# A helical minibinder on a CGNR zinc finger protein

The surface covered by this binder combines two helical regions with the loops beside them, presenting arginines and small polar side chains among scattered hydrophobic groups. It belongs to a zinc finger CGNR domain-containing protein from Actinomycetes.

Target sequence: MHFNPYGGPAAQVAAGLVNMPGATAAELLRMMREVGMSLTRLTEAEAAQARAWGGRIRAVFAEPDADRRIDLVNELLAETACRPFISRHDGLPAHLHYAGEDDTLTRRIRAFTAGGLAHLLCEDAGRIGACAREGCEFVFVDTSRNGRRRFCSTRCATRVHVAEHRARAT

Starting minibinder, 80 residues: SEVDYDLDEIYREYEALAEEIKALIARGGSADSPEGQALLDRMIAIDVKADGDDPTDPEAIESSWWARIEFRRLFKHPPD

Co-folded model of the target and the binder:
Amino acid sequence: MHFNPYGGPAAQVAAGLVNMPGATAAELLRMMREVGMSLTRLTEAEAAQARAWGGRIRAVFAEPDADRRIDLVNELLAETACRPFISRHDGLPAHLHYAGEDDTLTRRIRAFTAGGLAHLLCEDAGRIGACAREGCEFVFVDTSRNGRRRFCSTRCATRVHVAEHRARAT
Amino acid sequence: SEVDYDLDEIYREYEALAEEIKALIARGGSADSPEGQALLDRMIAIDVKADGDDPTDPEAIESSWWARIEFRRLFKHPPD
């Protein structure tokens, strides 16, 4: 999987953790692998820690002010003891790594997601958000070329579109 | 590239797809089956169009990983 500078695997994992507070370890592992992470195992204890971390991350996606988003991500980075470095060892082009081999998986996930959000905000702080549908708690990373995504999914976009059409007809 | 899709049509396509996903789940089908993967391809194309992108663009298709995650979640919480 190629690294997308707007949505990269790290930022997508962050959104996934926020959106999956009730997920099993198997479901979280599948999400992380489908986004491109190379981990092969996730214990229930590690999954619980990842879900709790997602609860912490939610504030970043929910924050409308770009400067406040940056402050929140800097707080997350400080907590992770993040030590980023450039890696070329996976047969991939040079890329950032956010934690070393000796760190626990939980610390690696936290460093990876906080680092990914930091990278994304440096590129375009407008590429994250909370779903615009009233009552939806999901968040998203906008990987579209035009940067105009407003909804977590086509499901939510469809529901709002239908409601807006009905309102105009009346 | 700039895309001018009819949103009414896109959302109608999504509604048709949602019915097919429900039908697959009802007969015990798997998200990982050939049928499931064909529905996922359609879901990705619809999601790309809803974002205003070209559904044949390999970069747009590859960037649709939330659609892949959401597809699996529908098998746990099926569409209405």

All structures and effects on binding here are computed, and none has been measured. Each candidate is compared with the template, the best design so far, from which it is made. Target residues are always labelled as such, and all others belong to the binder.

## Helix 2 and the following loop

The first candidate, D47Y+A50S, gives a large predicted loss. D47 forms a salt bridge with target R149 and a hydrogen bond with target T154, whereas tyrosine merely rests against target S153 and T154. Position 50 hardly reaches the target with either side chain, so the lost polar bonds are the likelier cause.

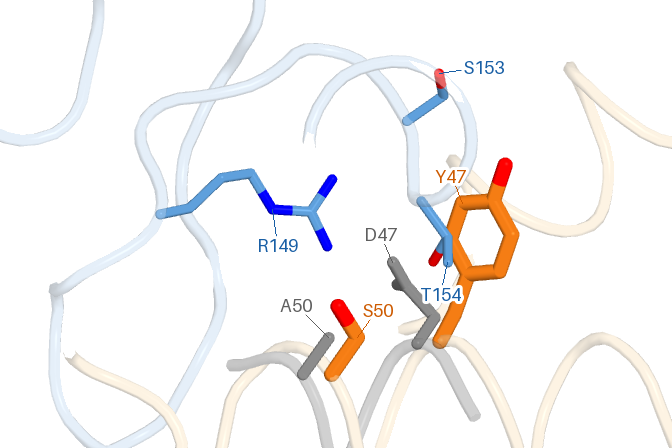
D47Y+A50S beside target R149, S153 and T154, with old side chains in gray, new ones in orange and target residues in blue. Throughout, dashed lines are the polar contacts of just the one model drawn; some don't hold up in repeat predictions, and the text doesn't count them.

With D8E+D51N, predicted affinity is lower. In helix 1, the longer E8 loses the hydrogen bond to target H161. N51 still lies against target S144, but its neutral amide reduces the salt bridge with target R149 to a hydrogen bond. Either loss could matter.

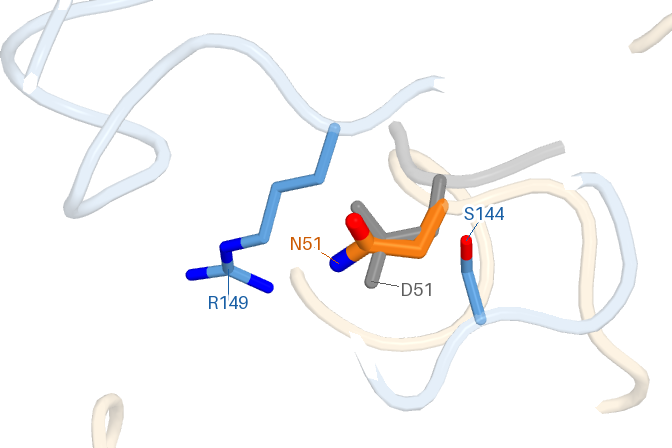
D51N with target S144 and R149.

Y14W+D53Y is predicted to stabilize the complex. W14 covers target T154 and R155, as the tyrosine does. In the loop, Y53 keeps the aspartate's contacts with target R145, adds packing against target F3 and S144, and hydrogen-bonds to the backbone of target T143. A ring bearing a hydroxyl seems to suit this mixed surface, although W14 may also contribute. Both changes enter the template.

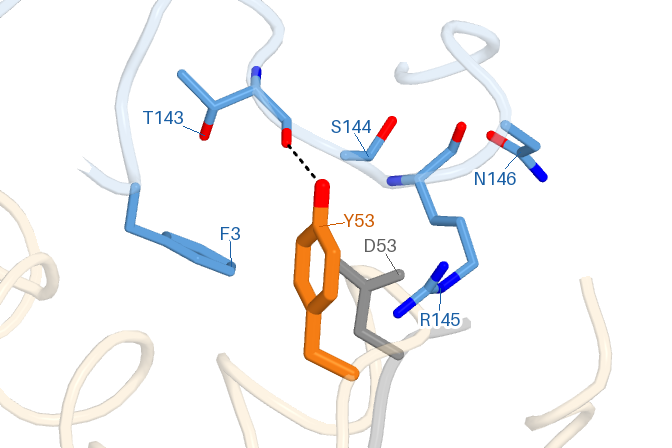
D53Y among target F3, T143, S144, R145 and N146.

A50Y+Y53R ranks far worse. Y50 reaches target R149 and A157, but R53 gives up the ring's contacts and only grazes target T143. Nearby, D47 trades its bond to target T154 for a salt bridge with target R149. Arginine may be poorly suited to a site beside the positive target R145.

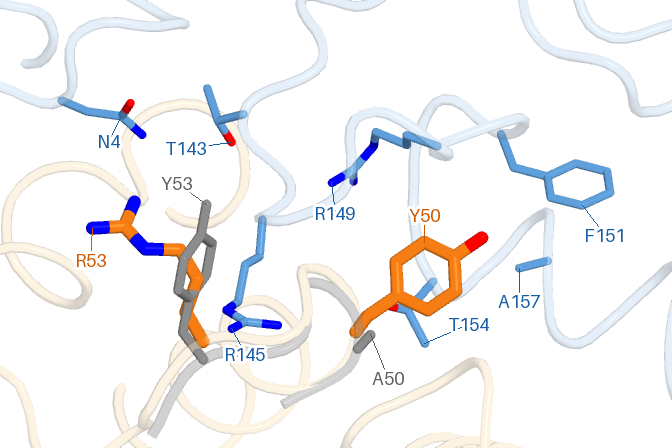
A50Y+Y53R with target T143, R145, R149 and A157.

The modelled interface deteriorates sharply with Y53L+R68H. No reliable binding arrangement emerges, so the new contacts cannot be read. In the template, R68 only brushes target E34 while Y53 is well engaged, which casts more suspicion on the loss of tyrosine.

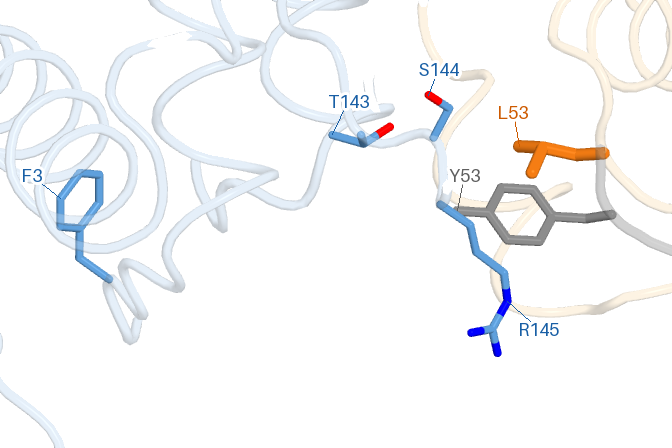
Y53L with target F3, T143, S144 and R145.

## Charged side chains across the interface

D8E+D47E+D51N leaves predicted affinity about the same, and the template stands. E8 here hydrogen-bonds to target H161 and H165. E47 retains the bond to target T154 and also engages that residue's backbone and packs against it. These additions may offset the salt bridge to target R149 that N51 again forfeits.

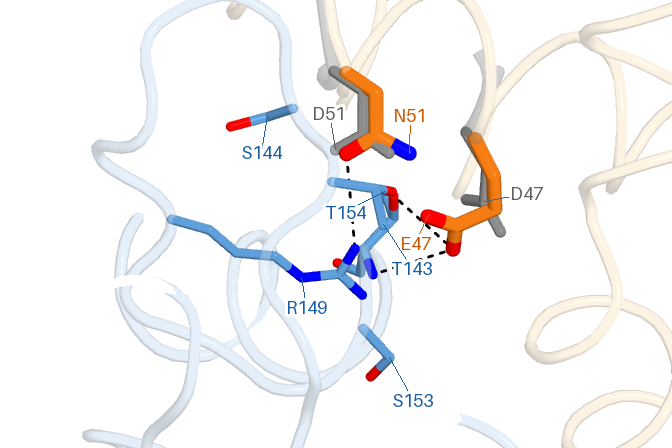
D47E+D51N near target S144, R149 and T154.

D47K+L74M+K76D ranks about level with the template and is not carried forward. K47 loses the hydrogen bond to target T154, and M74 loses the leucine's contact with target R155. Reversing the charge at 76 moves its salt bridge from target E27 to target R30, while leaving it close to the like-charged glutamate. New contacts elsewhere, including S63 against target F3, may compensate.

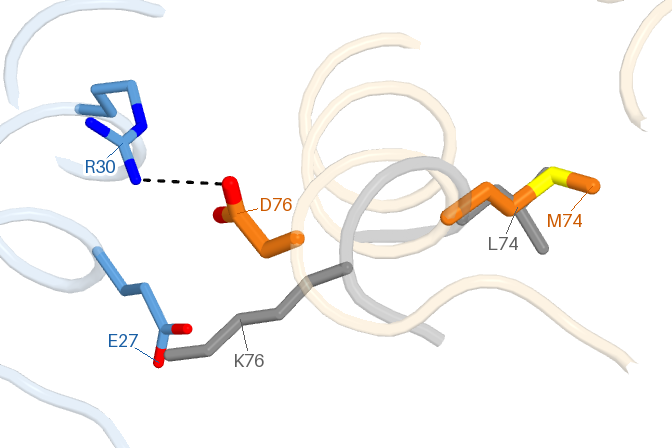
L74M+K76D with target E27 and R30, the old binder superimposed on the new pose.

## Helix 1 and the target helix opposite

Y11D+G52Y+P79K is predicted to destabilize the complex greatly. Y11 lies along target A157, T158 and H161, whereas the small, charged D11 meets target T158 and V162. Y52 inserts a ring against target R149, S153 and T154, and K79 finds no lasting partner. The binder shifts, and D51 loses its hold on target S144 and R145. Removing one ring or adding the other could each displace it.

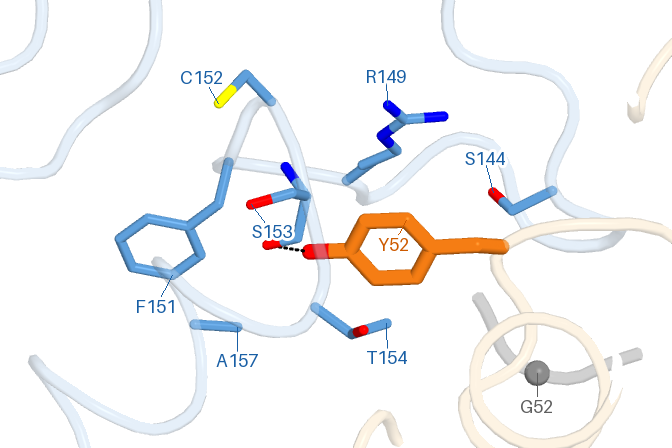
G52Y near target R149, S153 and T154, with the old binder overlaid on the new pose.

For Y11N+R72D, predicted affinity is much lower, and the binder cannot be placed with confidence. An acid at 72 might be expected to ease repulsion from target R30, so losing the broad packing surface of Y11 is the more plausible cause, though it is not isolated.

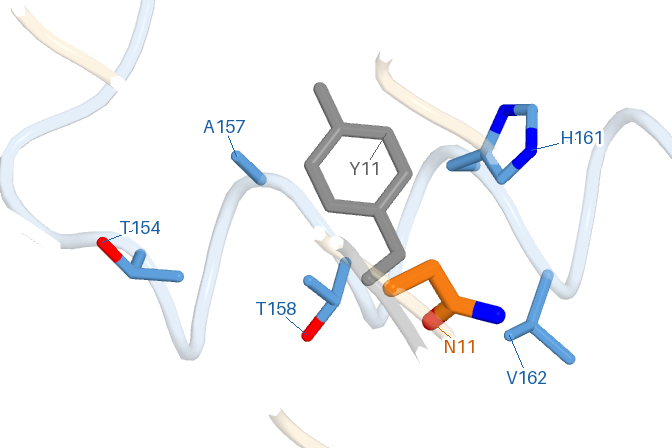
Y11N with target T154, A157, T158, H161 and V162.

## Around target T154 and T158

E2A+D47E+L74F brings a predicted gain. A2 settles against target R145, where E2 has no stable contact. With its extra methylene, E47 again reaches the backbone of target T154 and lies against that residue, joined by I46. F74 offers target R155 an aromatic face, often a good partner for arginine. The contributions cannot be separated, and all three changes pass into the template.

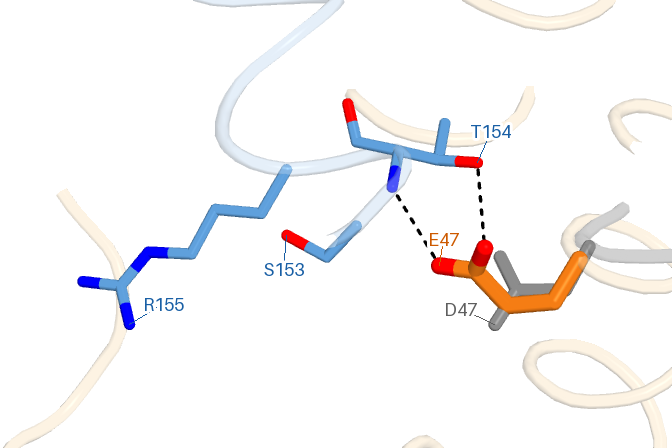
D47E beside target S153, T154 and R155.

A50F+D51N ranks worse. F50 gains contact with target T154 and A157, but N51 gives up the charge pairing with target R149. In helix 4, W66 also parts from target F138 and I69 from target M20. The added packing apparently fails to repay these losses.

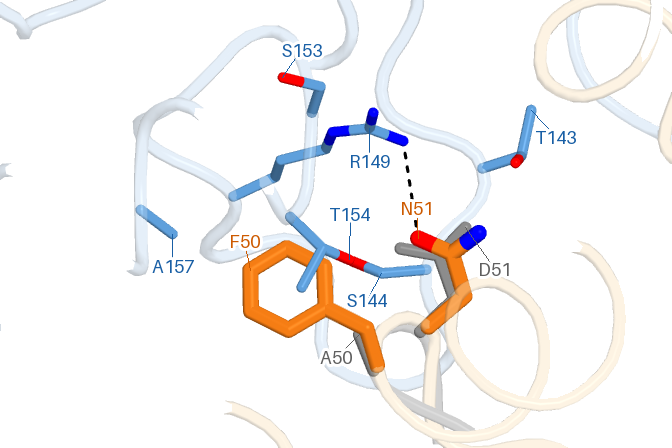
A50F+D51N with target S144, R149, T154 and A157.

A large predicted loss follows Y11L+E15M+E59V. L11 keeps much of the tyrosine's footprint but no longer reaches target T154. M15 stays against target T158, and position 59 exchanges target F3 for target H2. Such modest differences do not fully explain the size of the loss, although it fits a preference for tyrosine at 11.

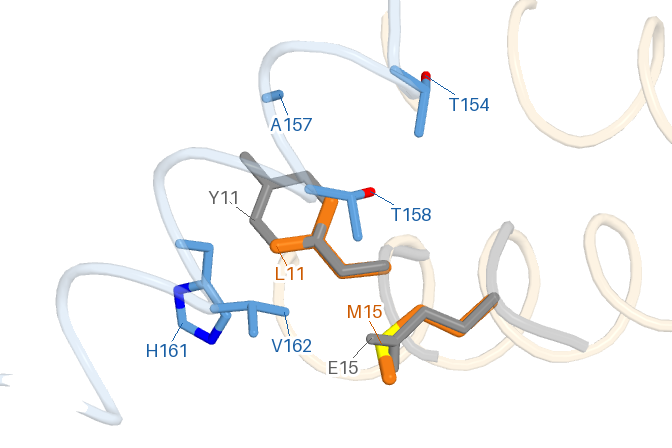
Y11L+E15M along target T154, A157, T158 and H161.

With E47K+R72K, the modelled interface deteriorates. Lysine at 47 cannot accept the hydrogen bonds that glutamate can take from target T154, and K72 loses the arginine's packing against target R30. Lysine at 47 also appears in an earlier, neutral candidate, but there it replaces a less engaged aspartate and has different companions.

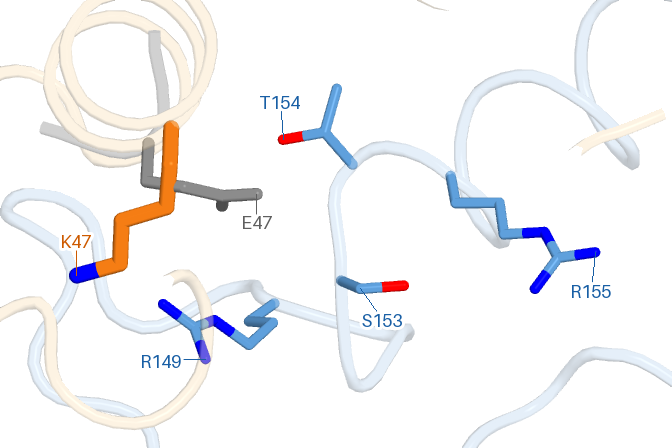
E47K near target R149, S153, T154 and R155.

E47S+D51E lowers predicted affinity steeply. E51 preserves the aspartate's contacts and adds a hydrogen bond to target T143. The short S47, however, makes no persistent contact, and I46 also leaves target T154. Loosening the hold on this threonine probably outweighs the additions.

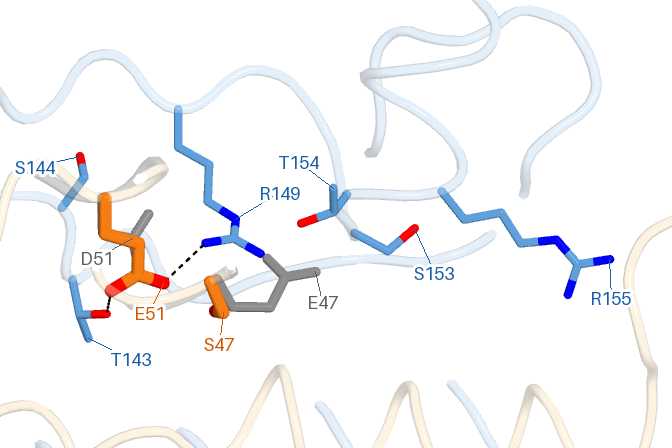
E47S+D51E with target T143, S144, R149 and T154.

## The margins of the interface

D8S+E59V is predicted to destabilize the complex. S8 only skims target H161, to which D8 hydrogen-bonds, and V59 loses the glutamate's contact with target F3. Both replacements may simply lack the reach of the acids.

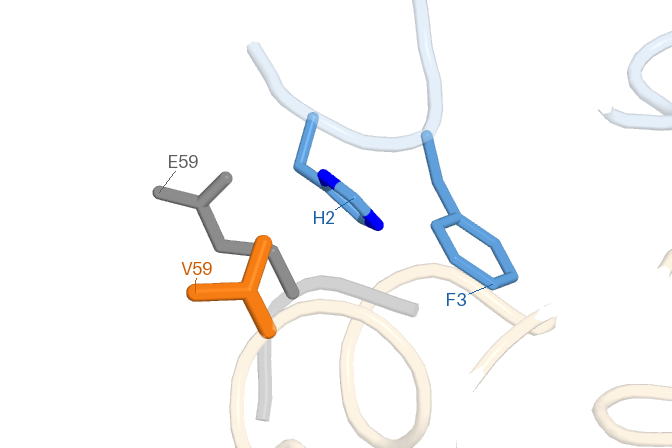
E59V beside target H2 and F3.

With E15L+R73M, the modelled interface improves. L15 meets target T158 as the glutamate does, but a nonpolar side chain may better match the threonine's methyl group. M73, like the arginine, only brushes target N19 and F138, and it also approaches target M20. Elsewhere, I69 gains contact with target R30 and E70 hydrogen-bonds to target S153. Having less charge to shield from water may help, though the direct contacts explain little. Both changes are kept.

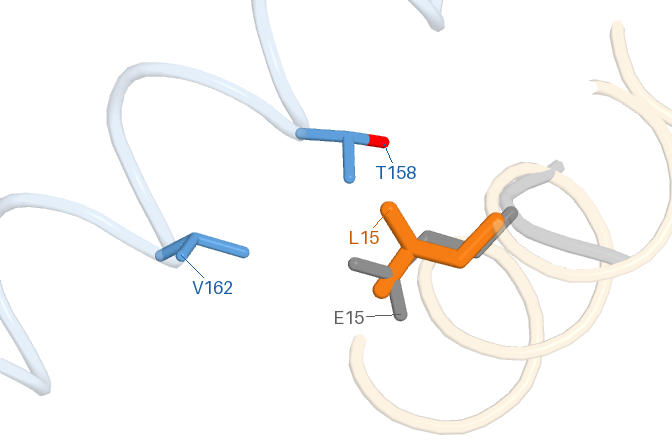
E15L with target T158 and V162.

## The assembled interface

The best design carries E2A+Y14W+E15L+D47E+D53Y+R73M+L74F. It ranks far better than the start, and its interface is predicted with confidence.

Final sequence: SAVDYDLDEIYREWLALAEEIKALIARGGSADSPEGQALLDRMIAIEVKADGYDPTDPEAIESSWWARIEFRMFFKHPPD

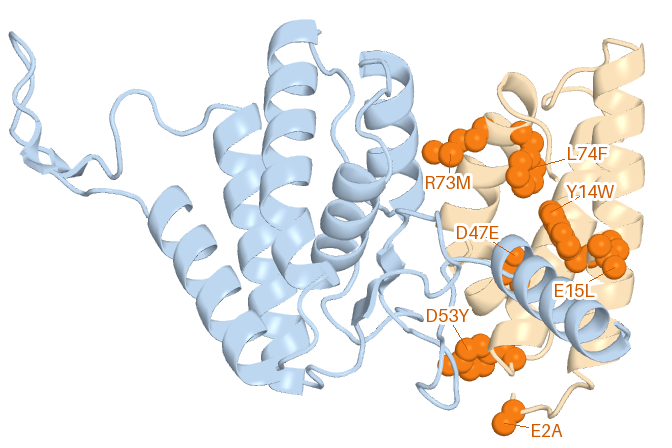
The whole final complex, with the target in pale blue, the binder in pale orange and side chains that differ from the start as orange spheres.

The predictions favor aromatic and nonpolar cover along the target helix from T154 to H161, supplied by Y11, W14, L15 and F74, with D8 bonding at one end. They favor glutamate at 47 for target T154, aspartate at 51 for target R149, and tyrosine at 53 against target F3 and the loop around target R145. On helix 4, W65, W66 and I69 provide further packing, although no candidate varies them.

The predictions weigh against replacing Y11 or Y53, putting serine or tyrosine at 47, and adding rings at 50 or 52. Lysine at 47 and asparagine at 51 appear only in candidates that are neutral at best. Because every candidate combines changes, these preferences remain inferences, but together they favor broad aromatic contacts alongside acids long enough to reach their polar partners.